The target is a DUF1292 domain-containing protein from Paenibacillus. The site, bound here by a designed nanobody (VHH), consists of an aspartate-rich helix, the C-terminal tail that follows it, and neighbouring strands and loops.

Target sequence: MNVHIESADMKKNEDGHFIGHTLFSIEGYKDSYELTFFSKRGKEWDYSINFAKESGKEEDLLTIDKLIEEDDDLFDQLLDAALDSMEPTASE

Starting nanobody sequence: QLQLVESGGGLVQAGGSMRLSCAASGTSSIYAMGWHRQAPGKQRELVAKISRASTYYDDSVKGRFTISRDNTKNTVYLQMNSLKVEDTAVYYCAAYVLGDYYYIYWGQGTQVTVSS

The two are predicted to dock like this:
Amino acid sequence: MNVHIESADMKKNEDGHFIGHTLFSIEGYKDSYELTFFSKRGKEWDYSINFAKESGKEEDLLTIDKLIEEDDDLFDQLLDAALDSMEPTASE
Amino acid sequence: QLQLVESGGGLVQAGGSMRLSCAASGTSSIYAMGWHRQAPGKQRELVAKISRASTYYDDSVKGRFTISRDNTKNTVYLQMNSLKVEDTAVYYCAAYVLGDYYYIYWGQGTQVTVSS
Repeated sequence: MNVHIESADMKKNEDGHFIGHTLFSIEGYKDSYELTFFSKRGKEWDYSINFAKESGKEEDLLTIDKLIEEDDDLFDQLLDAALDSMEPTASE
Repeated sequence: QLQLVESGGGLVQAGGSMRLSCAASGTSSIYAMGWHRQAPGKQRELVAKISRASTYYDDSVKGRFTISRDNTKNTVYLQMNSLKVEDTAVYYCAAYVLGDYYYIYWGQGTQVTVSS
């Protein structure tokens, strides 16, 4: 499954939680999508999906949501894009 | 709490191959691992990084270097083929950890020297 990452970001909010976004498209689907990530400590992730730009086919949105739920590699690829956008802090 | 043990560096002729290894030990949950390098007189630069499902390569090494990871051992490898004199540098293992912040941990570095 070919996924194209359009942009991504991740940051810590005022409460110290991770909040991030990955904008992407998938080969075979016309619309662009946004996966929004949330995690208190970066170990367990909640997410939601929506259209990135204009509202498109809702049945496609539900299909992609299900694909992400069922395919850990797809989810991880989208999360990697958001996390990789952050600049890490040196521990030493 | 995270320790990185590097191995595999040394001297190699141009056109040759070399494999670097880095094992992580400790209690931290590692999101990603990678390799940076620092040539004399230059800034440390990211060479390759492997995350949960993604890999990154600097343009100067694409097609020649391959990063891989054994998650059961928390070990990252860098296979370096078609080595060039300009690949000469100290190579540093890096581990990226998510906790209260997004942290990077460094190994001590291993010298790779490519001679013509």

Residues are numbered sequentially along each chain, not by an antibody scheme. All structures and effects on binding described here come from computation rather than experiment. In the starting model, CDR1 and CDR2 meet the target helix around Asp76, Asp80 and Asp84, while CDR3 runs alongside the tail. Each mutant is made from and compared with the reference, the best design so far, which is initially the starting nanobody.

Tyr96Leu alters a CDR3 residue whose ring rests on target Pro88. Predicted affinity is much lower, and the mutant cannot be placed reliably on the target. Aromatic rings stack well against proline, and the shorter, branched leucine probably cannot supply an equivalent surface.

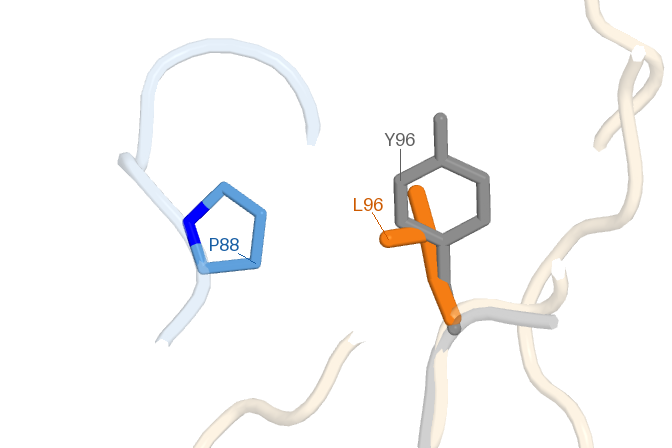
Tyr96Leu beside target Pro88, with the old side chain in gray, the new one in orange and the target in blue. Dashes in these pictures mark polar contacts in a single prediction; the discussion ignores those that don't recur across predictions.

Tyr96Trp presents a larger ring to the same target proline. Predicted affinity is essentially unchanged, and the reference keeps tyrosine. Tryptophan preserves the Pro88 contact, and binder Tyr103 now touches target Thr89. Either aromatic face appears to serve, with no evident benefit from extra size.

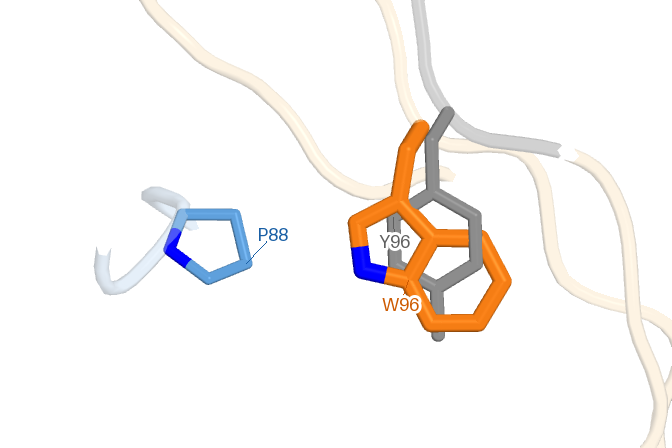
Tyr96Trp beside target Pro88.

Tyr102Phe removes the hydroxyl from a CDR3 residue that lies against target Met86 and Pro88 and forms a main-chain hydrogen bond with Thr89. The mutation is predicted to impair binding. No dependable model of the complex emerges, so although the hydroxyl seems to matter, its role is unclear.

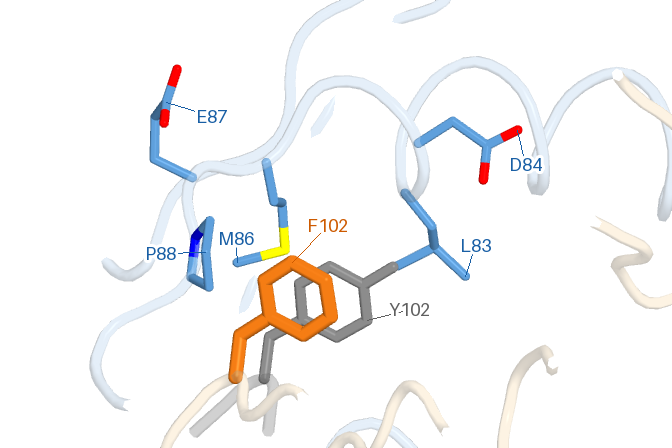
Tyr102Phe with target Leu83, Asp84, Met86, Glu87 and Pro88.

Tyr101Gly deletes a CDR3 side chain that only grazes target Lys12 and Phe18. It is expected to enhance affinity greatly, and the mutant becomes the reference. Glycine is just as marginal a contact, while binder Tyr103 settles against target Thr89. That contact also arises with Tyr96Trp without benefit, so it is unlikely to explain the gain alone. Shedding a poorly engaged ring, or gaining glycine's backbone freedom, may let the loop fit better.

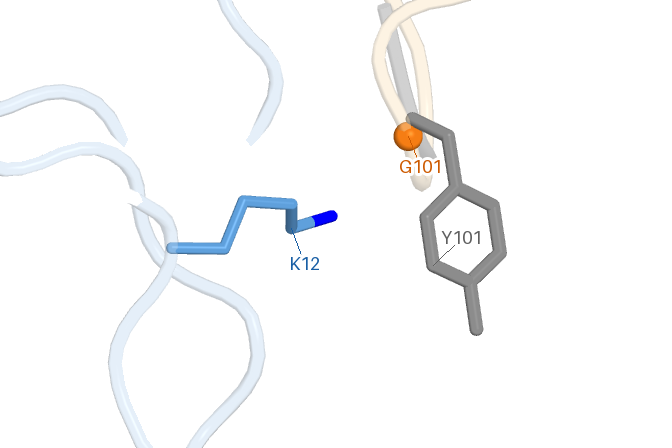
Tyr101Gly near target Lys12.

Tyr96Asn replaces the ring on target Pro88 with a small polar amide. This mutant is a far poorer predicted binder, with no well-defined binding mode. Together with the leucine and tryptophan results, this suggests that position 96 needs an aromatic face.

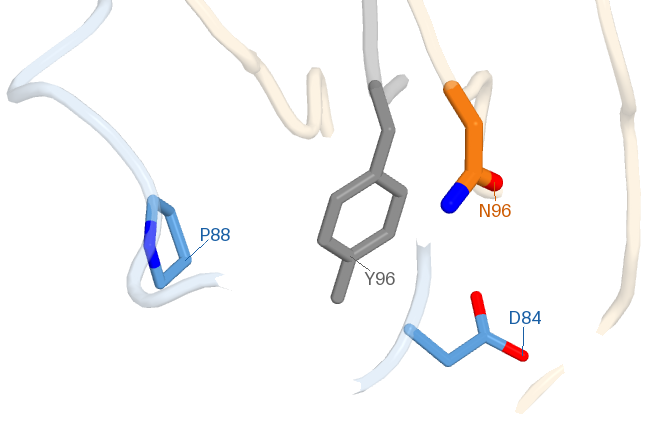
Tyr96Asn with target Asp84 and Pro88.

Tyr102Phe is next made in the Gly101 background, where the tyrosine contacts target Met86, Glu87 and Pro88 and bonds to the Thr89 backbone. Predicted affinity is much lower. Phenylalanine retains these contacts, but binder Tyr31 loses its hydrogen bond to target Asp80. The local contacts do not explain the penalty; the hydroxyl may help position the nanobody as a whole.

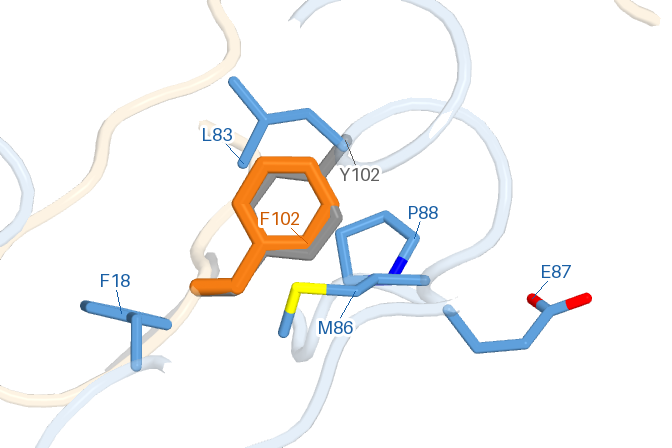
Tyr102Phe with target Phe18, Leu83, Met86, Glu87 and Pro88.

Ser51Arg lengthens a CDR2 residue that sits against target Asp80 and hydrogen-bonds to Asp84. It is predicted to be very harmful. Arginine contacts both aspartates and forms a salt bridge with Asp84, but binder Arg52 loses its backbone hydrogen bond to target Asp80, and binder Ser54 no longer packs there. The added bulk probably disturbs the fit of CDR2, outweighing the complementary charge.

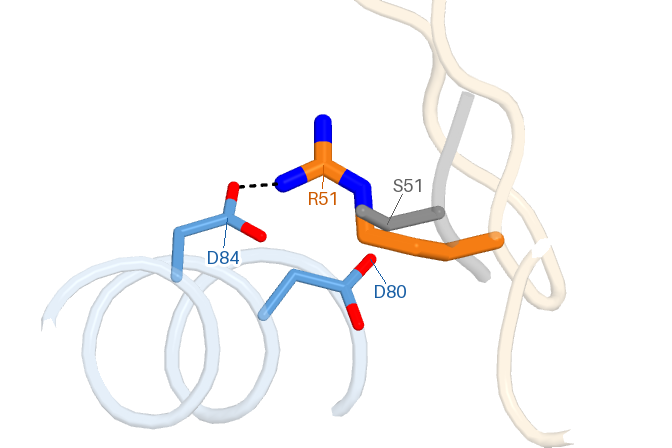
Ser51Arg with target Asp80 and Asp84.

Tyr31Lys changes a CDR1 residue that hydrogen-bonds to target Asp80 and Asp84 and leans on Leu83. The mutation is expected to reduce affinity sharply, and the bound arrangement becomes uncertain. Although its charge suits an acidic helix, flexible lysine presumably cannot replace a rigid ring that covers a leucine while presenting a hydroxyl to the aspartates.

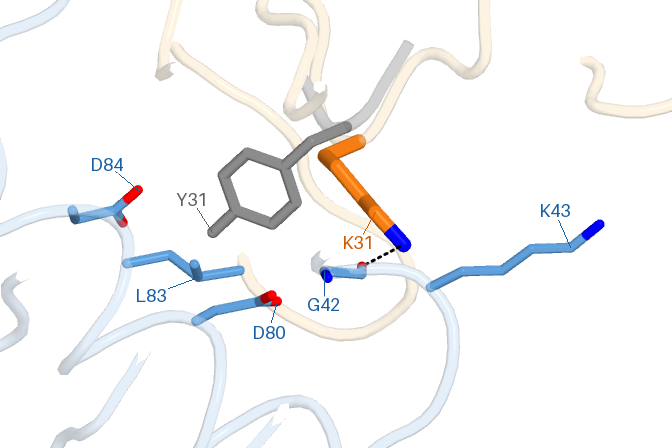
Tyr31Lys with target Gly42, Lys43, Asp80, Leu83 and Asp84.

Ile104Leu shifts the branch point of a CDR3 residue that touches target Pro88 and Ala90 and pairs with the backbone of Thr89 and Ser91. The mutant is a poorer predicted binder. Leucine keeps the backbone pairing and the proline contact but loses Ala90. The β-branched isoleucine likely fits this surface better and favors the extended conformation that such pairing requires.

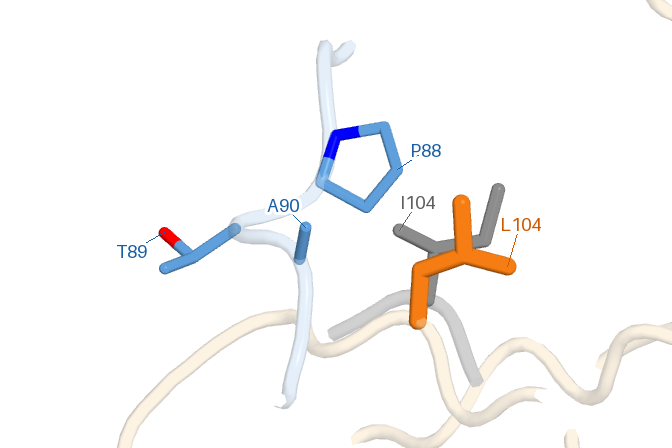
Ile104Leu with target Pro88, Thr89 and Ala90.

Arg52Gly truncates a CDR2 residue that packs and forms a salt bridge with target Asp76, while its backbone bonds to Asp80. It is predicted to impair binding severely, and no trustworthy placement is obtained. Loss of the long, positive side chain and a looser loop could both contribute.

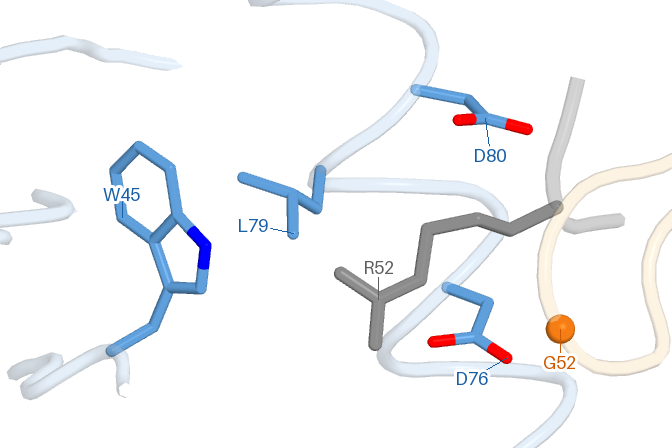
Arg52Gly with target Trp45, Asp76, Leu79 and Asp80.

Ser54Gly affects a CDR2 residue that nestles against target Asp80 and hydrogen-bonds to it through both backbone and hydroxyl. Predicted affinity is far lower, with the complex too uncertain for its contacts to be read. The serine hydroxyl is probably an important part of the polar cradle around this carboxylate.

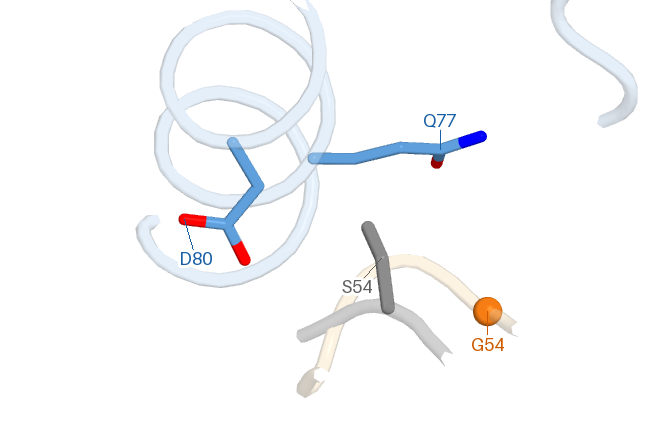
Ser54Gly with target Gln77 and Asp80.

Gly99Asp adds a carboxylate at a CDR3 position that makes only glancing contact with target Lys12, Phe18 and Arg41. It is predicted to improve binding and joins Tyr101Gly in the reference. The aspartate forms salt bridges with target Arg41 and Lys43 and packs against the latter. Neighbouring binder Asp100 gains packing and a main-chain hydrogen bond with target Arg41. Charge complementarity appears to draw this basic target loop into the interface.

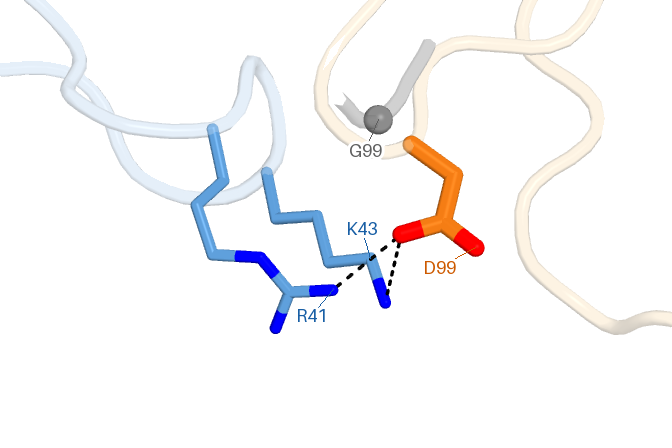
Gly99Asp with target Arg41 and Lys43.

Ser29Asp places an acid at a CDR1 position that scarcely reaches target Lys43. The mutation is predicted to be helpful and is carried forward with Tyr101Gly/Gly99Asp. Binder Asp29 takes over the salt bridge to target Lys43, while binder Asp99 remains paired with target Arg41. Giving each basic residue its own partner is plausibly better than sharing a carboxylate.

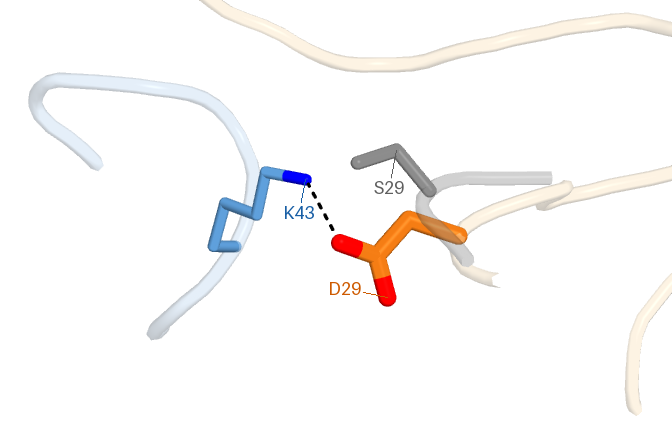
Ser29Asp beside target Lys43.

Tyr31Arg replaces the ring that lies on target Asp80 and Leu83 and hydrogen-bonds to Asp80 and Asp84. It is expected to reduce affinity. Arginine forms salt bridges with target Asp76 and Asp80 and touches Leu79 and Leu83, but the Asp84 bond disappears, as does the packing of binder Ser54 against target Asp80. As with lysine, positive charge seems not to compensate for tyrosine's shape and hydrogen-bond geometry.

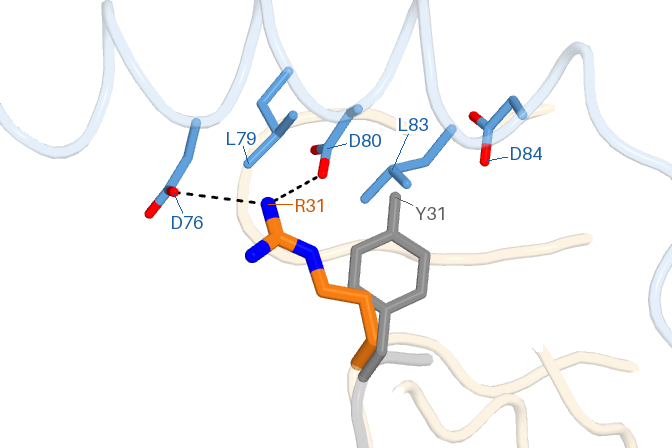
Tyr31Arg with target Asp76, Leu79, Asp80, Leu83 and Asp84.

Tyr102Val puts a short aliphatic group in place of the ring spanning target Met86, Glu87 and Pro88. The mutant is a much poorer predicted binder. Valine keeps Met86, Pro88 and the Thr89 backbone bond but misses Glu87. Binder Tyr31 loses its hydrogen bonds to target Asp80 and Asp84, and binder Asp100 loses its main-chain bond to target Arg41 while gaining a salt bridge with target Lys12. The tyrosine may therefore brace other parts of the interface.

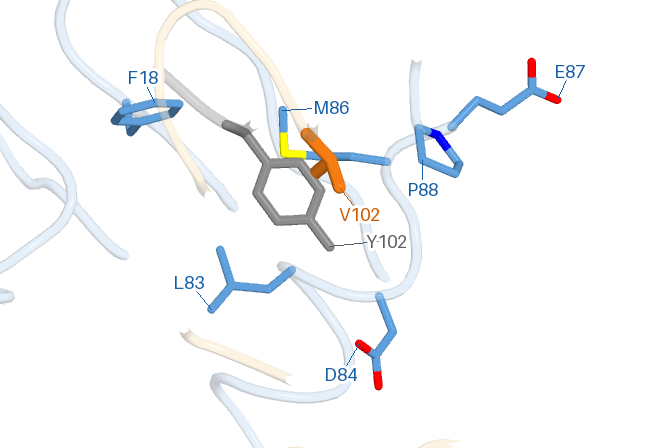
Tyr102Val with target Phe18, Leu83, Asp84, Met86, Glu87 and Pro88.

Tyr102Gly removes that side chain from target Met86, Glu87 and Pro88 altogether. It is predicted to be strongly harmful. Glycine retains only the backbone bond to target Thr89. Binder Leu98 now reaches target Met86, but binder Tyr31 again loses its bonds to the target aspartates, and binder Asp100 its backbone bond to target Lys12. Since even phenylalanine falls short, both ring and hydroxyl seem necessary here.

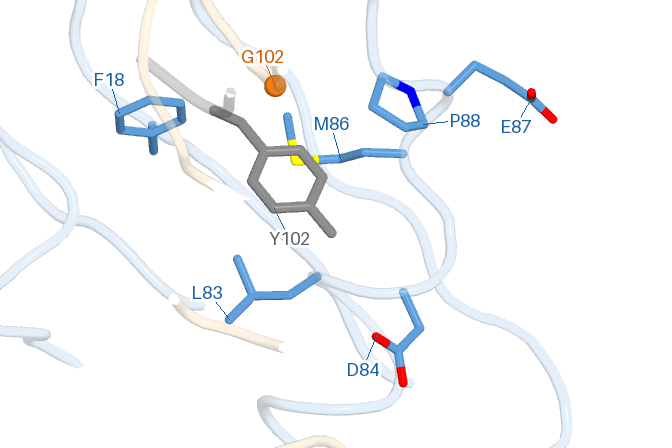
Tyr102Gly with target Phe18, Leu83, Asp84, Met86, Glu87 and Pro88.

Ser51Gly strips away the small side chain that touches target Asp80 and hydrogen-bonds to Asp84. Predicted affinity is much lower. Glycine merely brushes Asp80 and loses the Asp84 bond. Binder Tyr31 gains a hydrogen bond to the target Asp80 backbone, and binder Ala53 a contact with target Asp73, apparently without making up the loss. Given the arginine result, position 51 seems to need a compact hydrogen-bond donor.

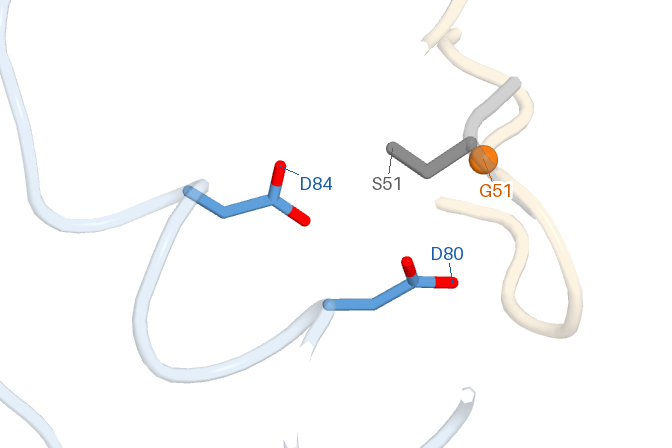
Ser51Gly with target Asp80 and Asp84.

The best design overall is Ser29Asp/Gly99Asp/Tyr101Gly, a far better predicted binder than the starting nanobody, with a confidently modelled interface.

Final nanobody sequence: QLQLVESGGGLVQAGGSMRLSCAASGTSDIYAMGWHRQAPGKQRELVAKISRASTYYDDSVKGRFTISRDNTKNTVYLQMNSLKVEDTAVYYCAAYVLDDGYYIYWGQGTQVTVSS

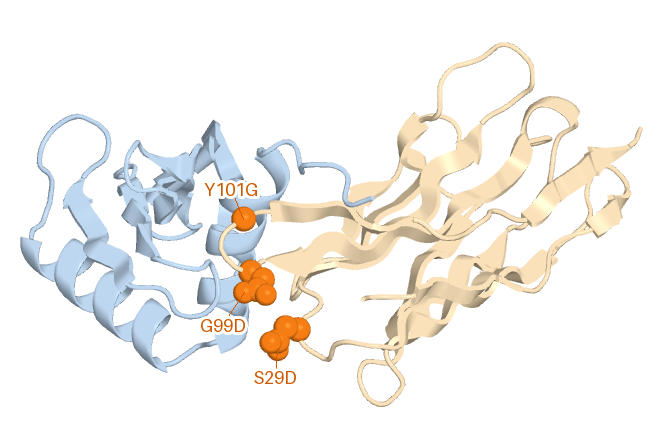
The final complex, with the target in pale blue, the binder in pale orange and the Ser29Asp/Gly99Asp/Tyr101Gly positions as orange spheres.

On the target's acidic helix, the predictions favor precise hydrogen bonding over added positive charge. Binder Tyr31, Ser51 and Ser54 direct hydroxyls toward the target Asp80/Asp84 pair, and the CDR2 backbone wraps around Asp80. Binder Arg52 is preferred to glycine beside target Asp76, although the final model shows packing there without the salt bridge. Along the target's tail, the predictions favor backbone pairing with CDR3, supported by an aromatic residue at binder position 96, tyrosine at 102 and isoleucine at 104, all gathered around target Pro88.

The predicted gains come from positions that initially make little contact: aspartates at binder positions 29 and 99, facing target Lys43 and Arg41, and glycine at binder position 101. The changes to avoid in the binder are long basic side chains at 31 or 51, glycine at 51, 52 or 54, loss of the ring at 96, and even conservative substitutions at 102 or 104.